# Tuning a minibinder against 5-hydroxyisourate hydrolase

The target is 5-hydroxyisourate hydrolase, an enzyme of uric acid breakdown. The site spans several strands, a loop near the start of the chain and the C-terminal tail.

Target sequence: MSSLSSHILDTSNGMPASSIEIELMSFDSKQTLAVATSDDDGRASFDTTDLCNGDYTLRFYIKPYCIKNFGSSFFPLIEIHFCVDQKRHYHVPLLLSPFSFSSYRGS

Starting 66-residue binder: GEKTFVVEFVLEDGIPIPFTASANLSPEQVENIIQFIMDSTPDMSPEERERFRKQVREKYEEARRQ

All structures and outcomes here come from computer prediction, not from measurement. Each step mutates the parent sequence, the best design so far. Mutated residues belong to the binder, and the partners they touch belong to the target.

## Step 1: Phe19→Ile/Phe36→Asn/Ile37→Val/Asp43→Pro

Problem. Phe19, Phe36 and Ile37 rest against target Leu95, and Phe36 also covers His7, Ile8 and Leu9. Asp43 hydrogen-bonds to Ser107. What follows from replacing them?

Solution. A large loss is predicted, with no reliable binding pose. Stripping hydrophobic cover from the target's strands is a plausible cause.

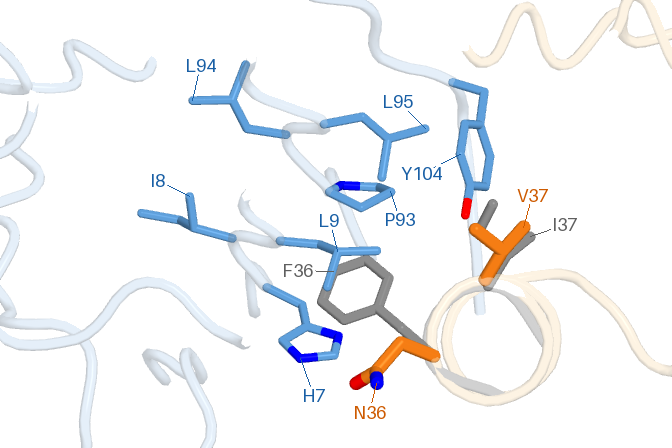
Phe36→Asn/Ile37→Val near target His7, Leu9 and Leu95, with old side chains gray, new ones orange and target residues blue. In every panel, a dashed line is a polar contact in that particular model; a bond that most other predictions lack is treated as absent in the text.

## Step 2: Leu25→His/Gln29→Thr/Ile33→Trp/Ser40→Trp

Problem. Leu25 and Gln29 touch target Asn13, Ile33 meets Leu9, Thr11 and Gly14, and Ser40 hydrogen-bonds to His7 and His91. How do these mutations fare?

Solution. They are predicted to destabilize the complex severely, and the binder's placement becomes uncertain. The tryptophans may be too bulky.

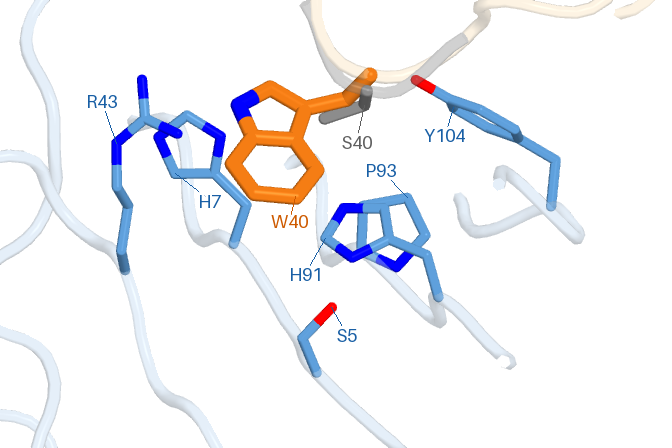
Ser40→Trp near target His7, His91 and Pro93.

## Step 3: Ser40→Thr/Thr41→Asn

Problem. Ser40 bonds to target His7 and His91, and Thr41 to Tyr104. Do conservative swaps matter here?

Solution. The predicted effect is negative. Thr40 bonds to Tyr104 instead of the histidines, and Asn41 only grazes the tail. Threonine's extra methyl group may disturb the fit.

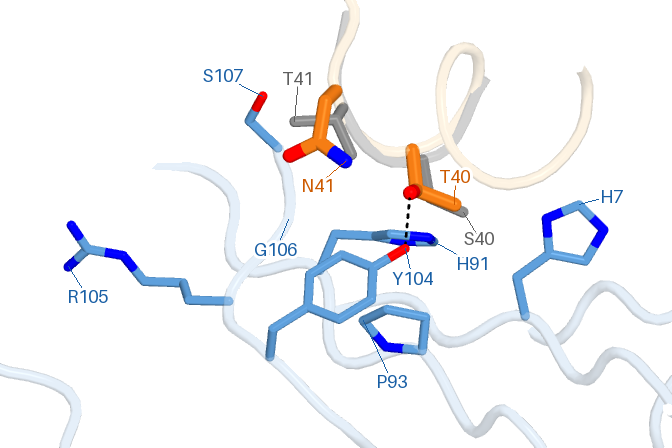
Ser40→Thr/Thr41→Asn near target His7, His91 and Tyr104.

## Step 4: Asp39→Glu/Ser40→Leu

Problem. In the binder's first helix, Asp39 forms a salt bridge with target Arg43, next to histidine-bound Ser40. What do longer side chains do?

Solution. This design is expected to be a much weaker binder. Glu39 keeps the bridge, but leucine's side chain cannot hydrogen-bond to the histidines, making Leu40 the likelier cause.

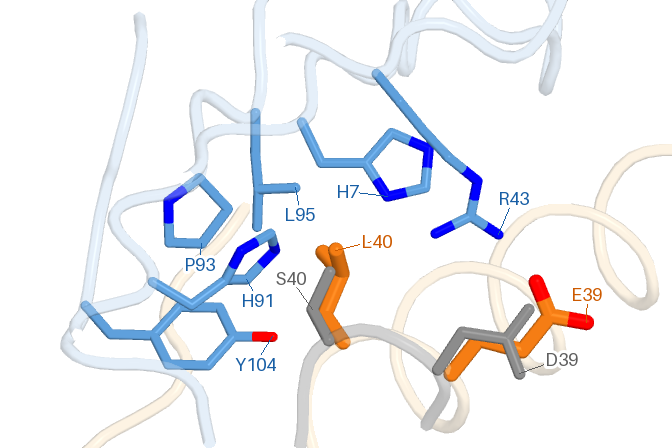
Asp39→Glu/Ser40→Leu near target His7, Arg43 and His91.

## Step 5: Thr20→Lys/Leu25→Phe/Gln29→Gly/Ser40→Tyr

Problem. Thr20's backbone bonds to target Thr11 and Ser97, Leu25 and Gln29 meet Asn13, and Ser40 faces the histidines. What happens?

Solution. The mutations are predicted to be very harmful, leaving no dependable pose. Tyrosine may crowd the histidines, and glycine may loosen the helix.

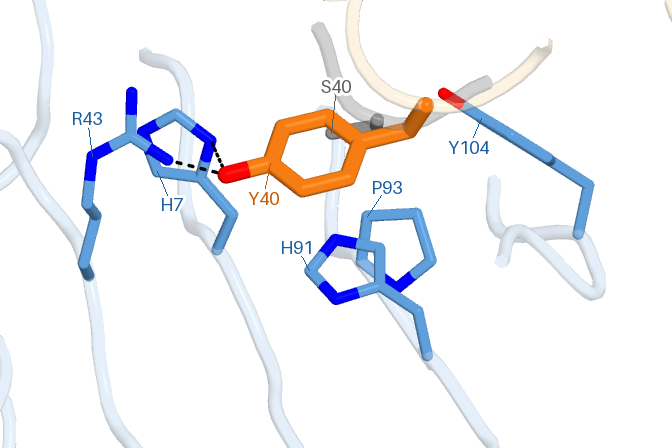
Ser40→Tyr near target His7 and His91.

## Step 6: Ile33→Val/Ser40→Asp

Problem. Ile33 lies against target Leu9, Thr11 and Gly14, and Ser40 bonds to His7 and His91. What comes of trimming one and charging the other?

Solution. The pair is predicted to stabilize the complex and enters the parent sequence. Val33 retains only Leu9. Asp40 keeps the histidine bonds and adds a salt bridge to Arg43. A short carboxylate probably suits these hydrogen-bond donors, though valine may also contribute.

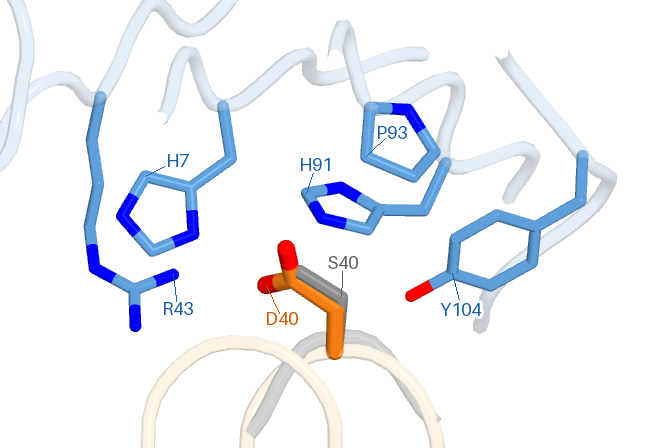
Ser40→Asp near target His7, Arg43 and His91.

## Step 7: Ile17→Met/Ser22→Thr/Phe36→Ile/Asp40→Ser

Problem. Ile17 touches target Tyr104, Ser22 pairs with Thr11's backbone, Phe36 covers the strand around Leu9, and Asp40 engages the histidines. How does the complex respond?

Solution. The predicted loss is large, and no trustworthy pose emerges. Removing both the aromatic ring and the carboxylate may undermine the helix's contact face.

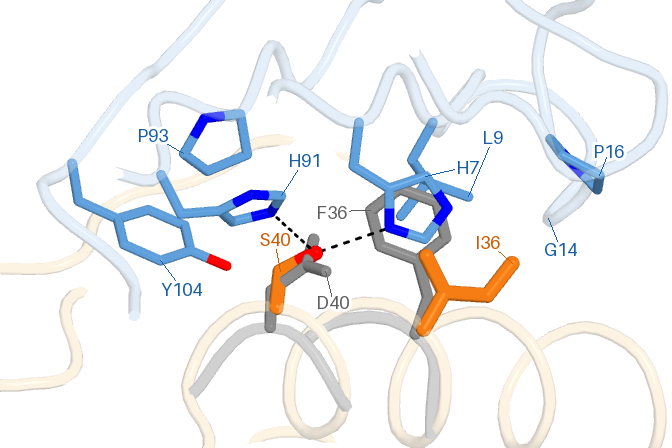
Phe36→Ile/Asp40→Ser near target His7, Leu9 and His91.

## Step 8: Glu12→Asp/Asp40→Thr

Problem. Glu12 has no lasting partner, whereas Asp40 engages target His7, His91 and Arg43. What is the effect?

Solution. A much weaker binder is expected. Asp12 stays off the interface, while Thr40 bonds to Tyr104 and merely leans on the histidines. Losing aspartate's polar contacts probably explains the drop.

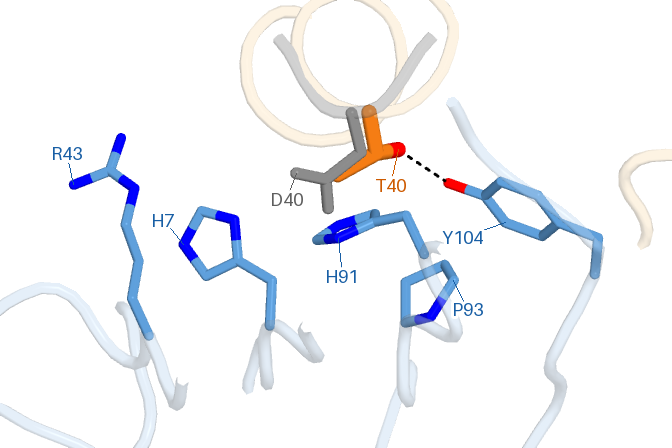
Asp40→Thr near target His7, His91 and Tyr104.

## Step 9: Ile15→Thr/Gln29→Arg

Problem. Ile15 grazes target Arg105, and Gln29 touches Asn13 and bonds to its backbone. What does added polarity bring?

Solution. It brings a predicted gain, and both mutations are carried forward. Arg29 keeps the backbone bond and lies along Gly14 and Met15, while Thr15 remains peripheral. Arginine's reach may cover this loop better, although neither mutation is tested alone.

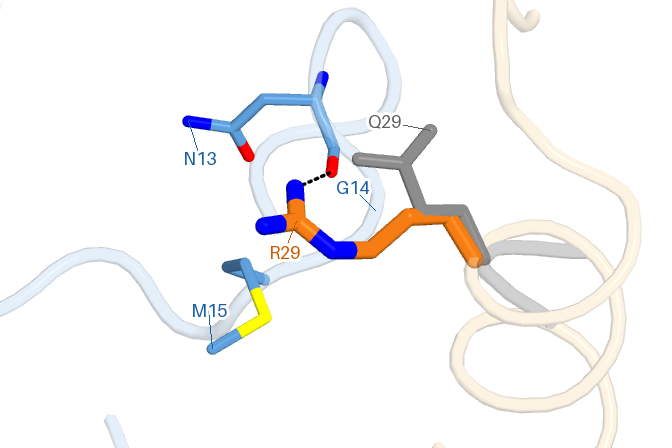
Gln29→Arg near target Asn13, Gly14 and Met15.

## Step 10: Met38→Glu/Thr41→Asn

Problem. Met38 makes no consistent contact, and Thr41 now rests on target Tyr104. How do their replacements fare?

Solution. They are predicted to be harmless but bring no clear gain, so the parent sequence stays. Asn41 adds a hydrogen bond to Tyr104, with no evident net benefit, and Glu38 finds no partner.

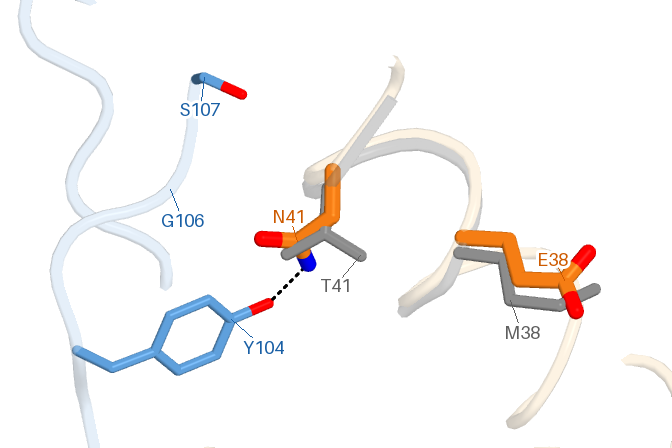
Met38→Glu/Thr41→Asn, shown with target Tyr104 and Ser107.

## Step 11: Arg29→Glu/Phe36→Tyr/Asp40→Asn/Asp43→Met

Problem. Arg29 lines the target's Asn13 loop, Phe36 covers His7, Ile8, Leu9 and Pro16, Asp40 bridges to Arg43, and Asp43 brushes Ser107. What results?

Solution. The predicted effect is strongly negative. Met43 settles against the tail, but Glu29 nearly leaves the loop, Tyr36 loses His7 and Ile8, and Asn40 keeps the histidine bonds without the salt bridge. These losses may add up.

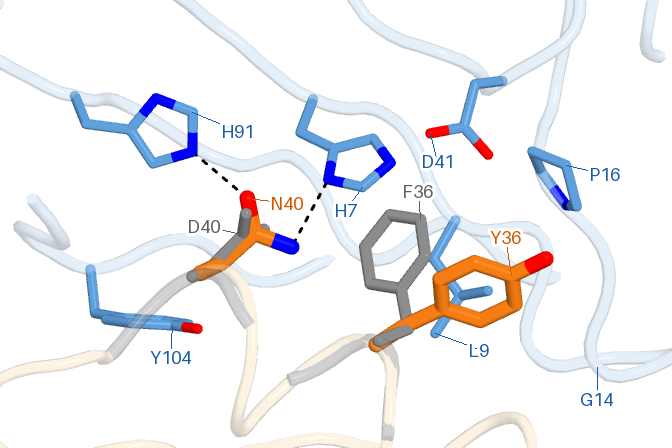
Phe36→Tyr/Asp40→Asn near target His7, Leu9 and His91.

## Step 12: Ser22→Asn/Arg29→Ile/Asp39→Gln/Asp40→Tyr

Problem. Ser22 and Arg29 bond to the target loop's backbone, Asp39 grazes Arg43, and Asp40 bonds to the histidines. Which way does this set go?

Solution. It is predicted to destabilize the complex greatly, with no convincing pose. As in earlier steps, an aromatic ring at binder position 40 may not fit.

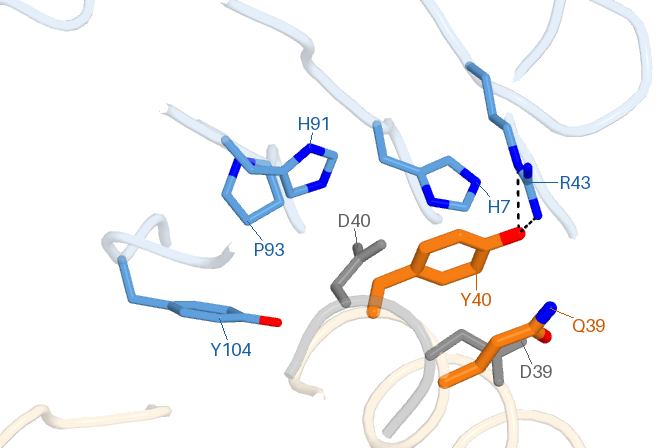
Asp39→Gln/Asp40→Tyr near target His7, Arg43 and His91.

## Step 13: Leu25→Val/Ile37→Ala

Problem. Leu25 contacts target Asn13 and Gly14, and Ile37 contacts Leu95. What does shortening both do?

Solution. A large predicted loss follows. Val25 gives up Gly14 and Ala37 no longer reaches Leu95. Reduced packing is the likely reason, perhaps within the binder too.

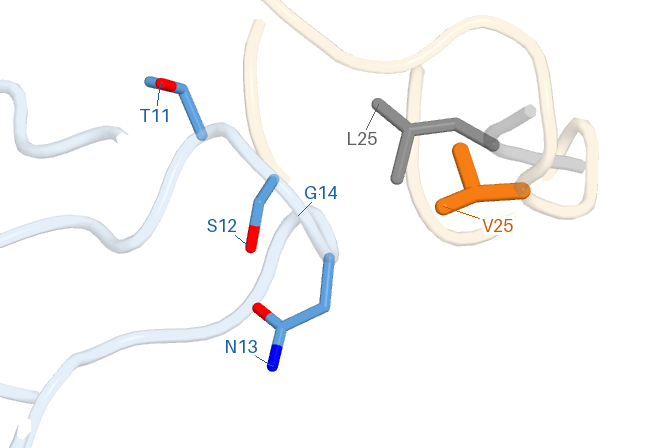
Leu25→Val near target Asn13 and Gly14.

## Step 14: Asn32→Asp/Pro42→Tyr

Problem. Asn32 skims target Gly14 and Met15, and Pro42 sits against Ser107. How do an acid and an aromatic compare?

Solution. They are predicted to be harmful. Asp32 still skims Gly14, while Tyr42 keeps Ser107 and adds a backbone hydrogen bond to it. The contacts do not explain this result.

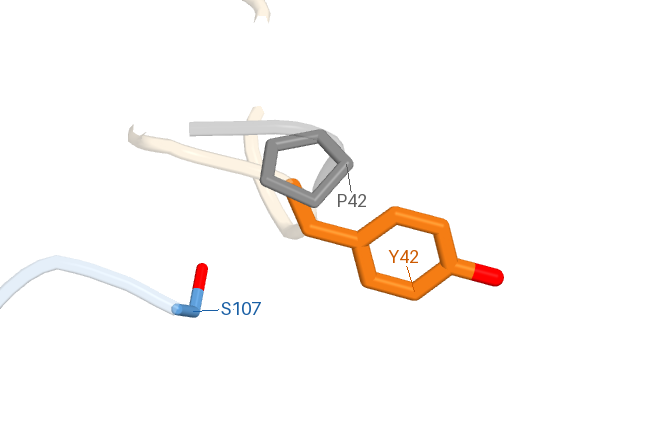
Pro42→Tyr beside target Ser107.

## Step 15: Ser22→Thr/Asp40→Ser

Problem. Ser22 pairs with the backbone of target Thr11, and Asp40 engages His7, His91 and Arg43. What is expected when both change?

Solution. The binder is expected to be weaker. Thr22 loses the backbone pairing, and Ser40 keeps His91 but loses His7 and Arg43. Either mutation could be responsible.

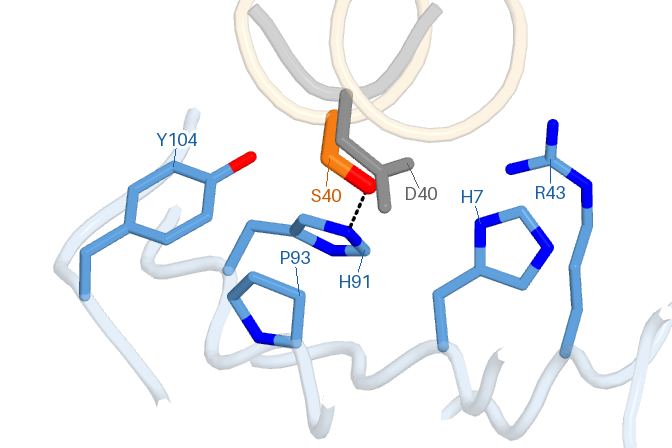
Asp40→Ser near target His7, Arg43 and His91.

## Step 16: Pro16→Tyr/Thr41→Asn/Phe52→Leu/Arg57→Phe

Problem. Pro16 brushes target Tyr104 and Thr41 rests on it. Phe52 and Arg57, in the second helix, lack lasting target contacts. What does this combination do?

Solution. It is predicted to be helpful and joins the parent sequence. Asn41 hydrogen-bonds to Tyr104, Tyr16 only brushes it, and Leu52 and Phe57 stay off the interface. Binder Pro18 and Asp40 gain packing against Ser102 and Pro93 respectively, while Asp40 loses its salt bridge and binder Ile37 loses Leu95. Asn41 brings no net gain in step 10, so the contacts leave the cause unclear, and effects on the binder's own fold are possible.

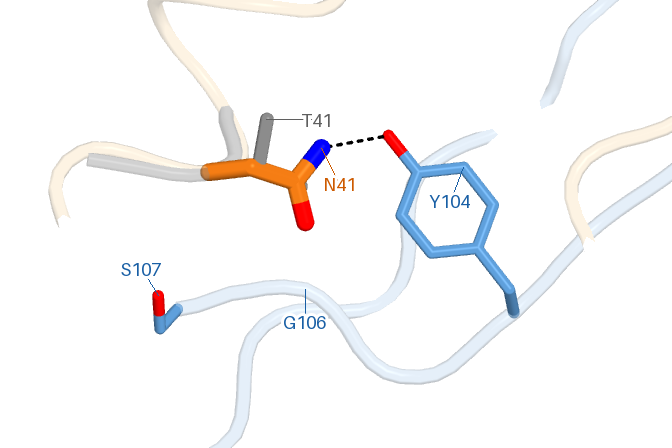
Thr41→Asn near target Tyr104 and Ser107.

## Step 17: Tyr16→Arg/Ile17→Val/Asn32→Thr/Asp39→Ala

Problem. Tyr16 grazes target Tyr104, Ile17 lies against it, Asn32 bonds to Gly14's backbone, and Asp39 skims Arg43. What is the outcome?

Solution. The predicted effect is sharply negative. Val17 still meets Tyr104, and Arg16 and Ala39 remain marginal. Thr32 loses the Gly14 bond, and binder Thr20 and Arg29 lose bonds to Ser97 and Asn13 respectively, suggesting a broadly loosened fit.

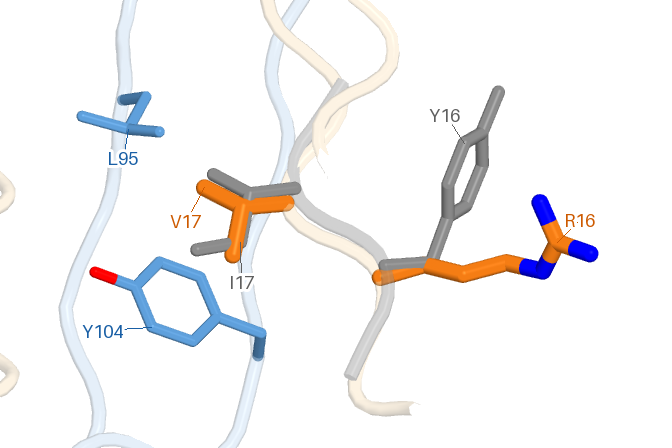
Tyr16→Arg/Ile17→Val, shown with target Leu95 and Tyr104.

## What this target wants

The best design comes from step 16 and is expected to be a much stronger binder than the start, with a confidently predicted interface. It carries Ile15→Thr/Pro16→Tyr/Gln29→Arg/Ile33→Val/Ser40→Asp/Thr41→Asn/Phe52→Leu/Arg57→Phe.

Final sequence: GEKTFVVEFVLEDGTYIPFTASANLSPERVENVIQFIMDDNPDMSPEERERLRKQVFEKYEEARRQ

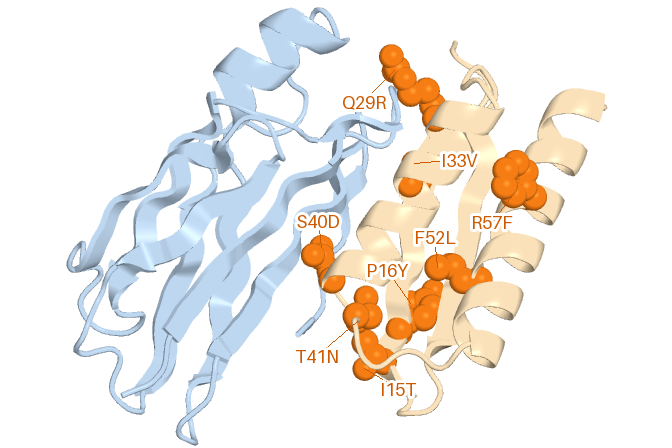
The final complex, with the target pale blue, the binder pale orange and side chains that differ from the start as orange spheres.

Because mutations always come in groups, preferences at single positions are inferences. Most consistently, the predictions favor aspartate at binder position 40, hydrogen-bonded to target His7 and His91. Designs with threonine, asparagine, leucine or an aromatic there all fare worse than their parents, as do those returning to serine.

The predictions also favor hydrophobic cover around target Leu9 and Leu95, with binder Phe19, Phe36, a compact Val33 and Ile37 retained. Along the target's Thr11 to Met15 stretch, they favor backbone bonds from binder Thr20 and Ser22, packing from Leu25, and hydrogen-bond donors such as Arg29 and Asn32. Binder Ile17, Asn41 and Pro42 hold the target's tail, with threonine also tolerated at position 41. They argue against crowding the target's histidines, thinning the binder's hydrophobic face or giving up bonds to the target's loop.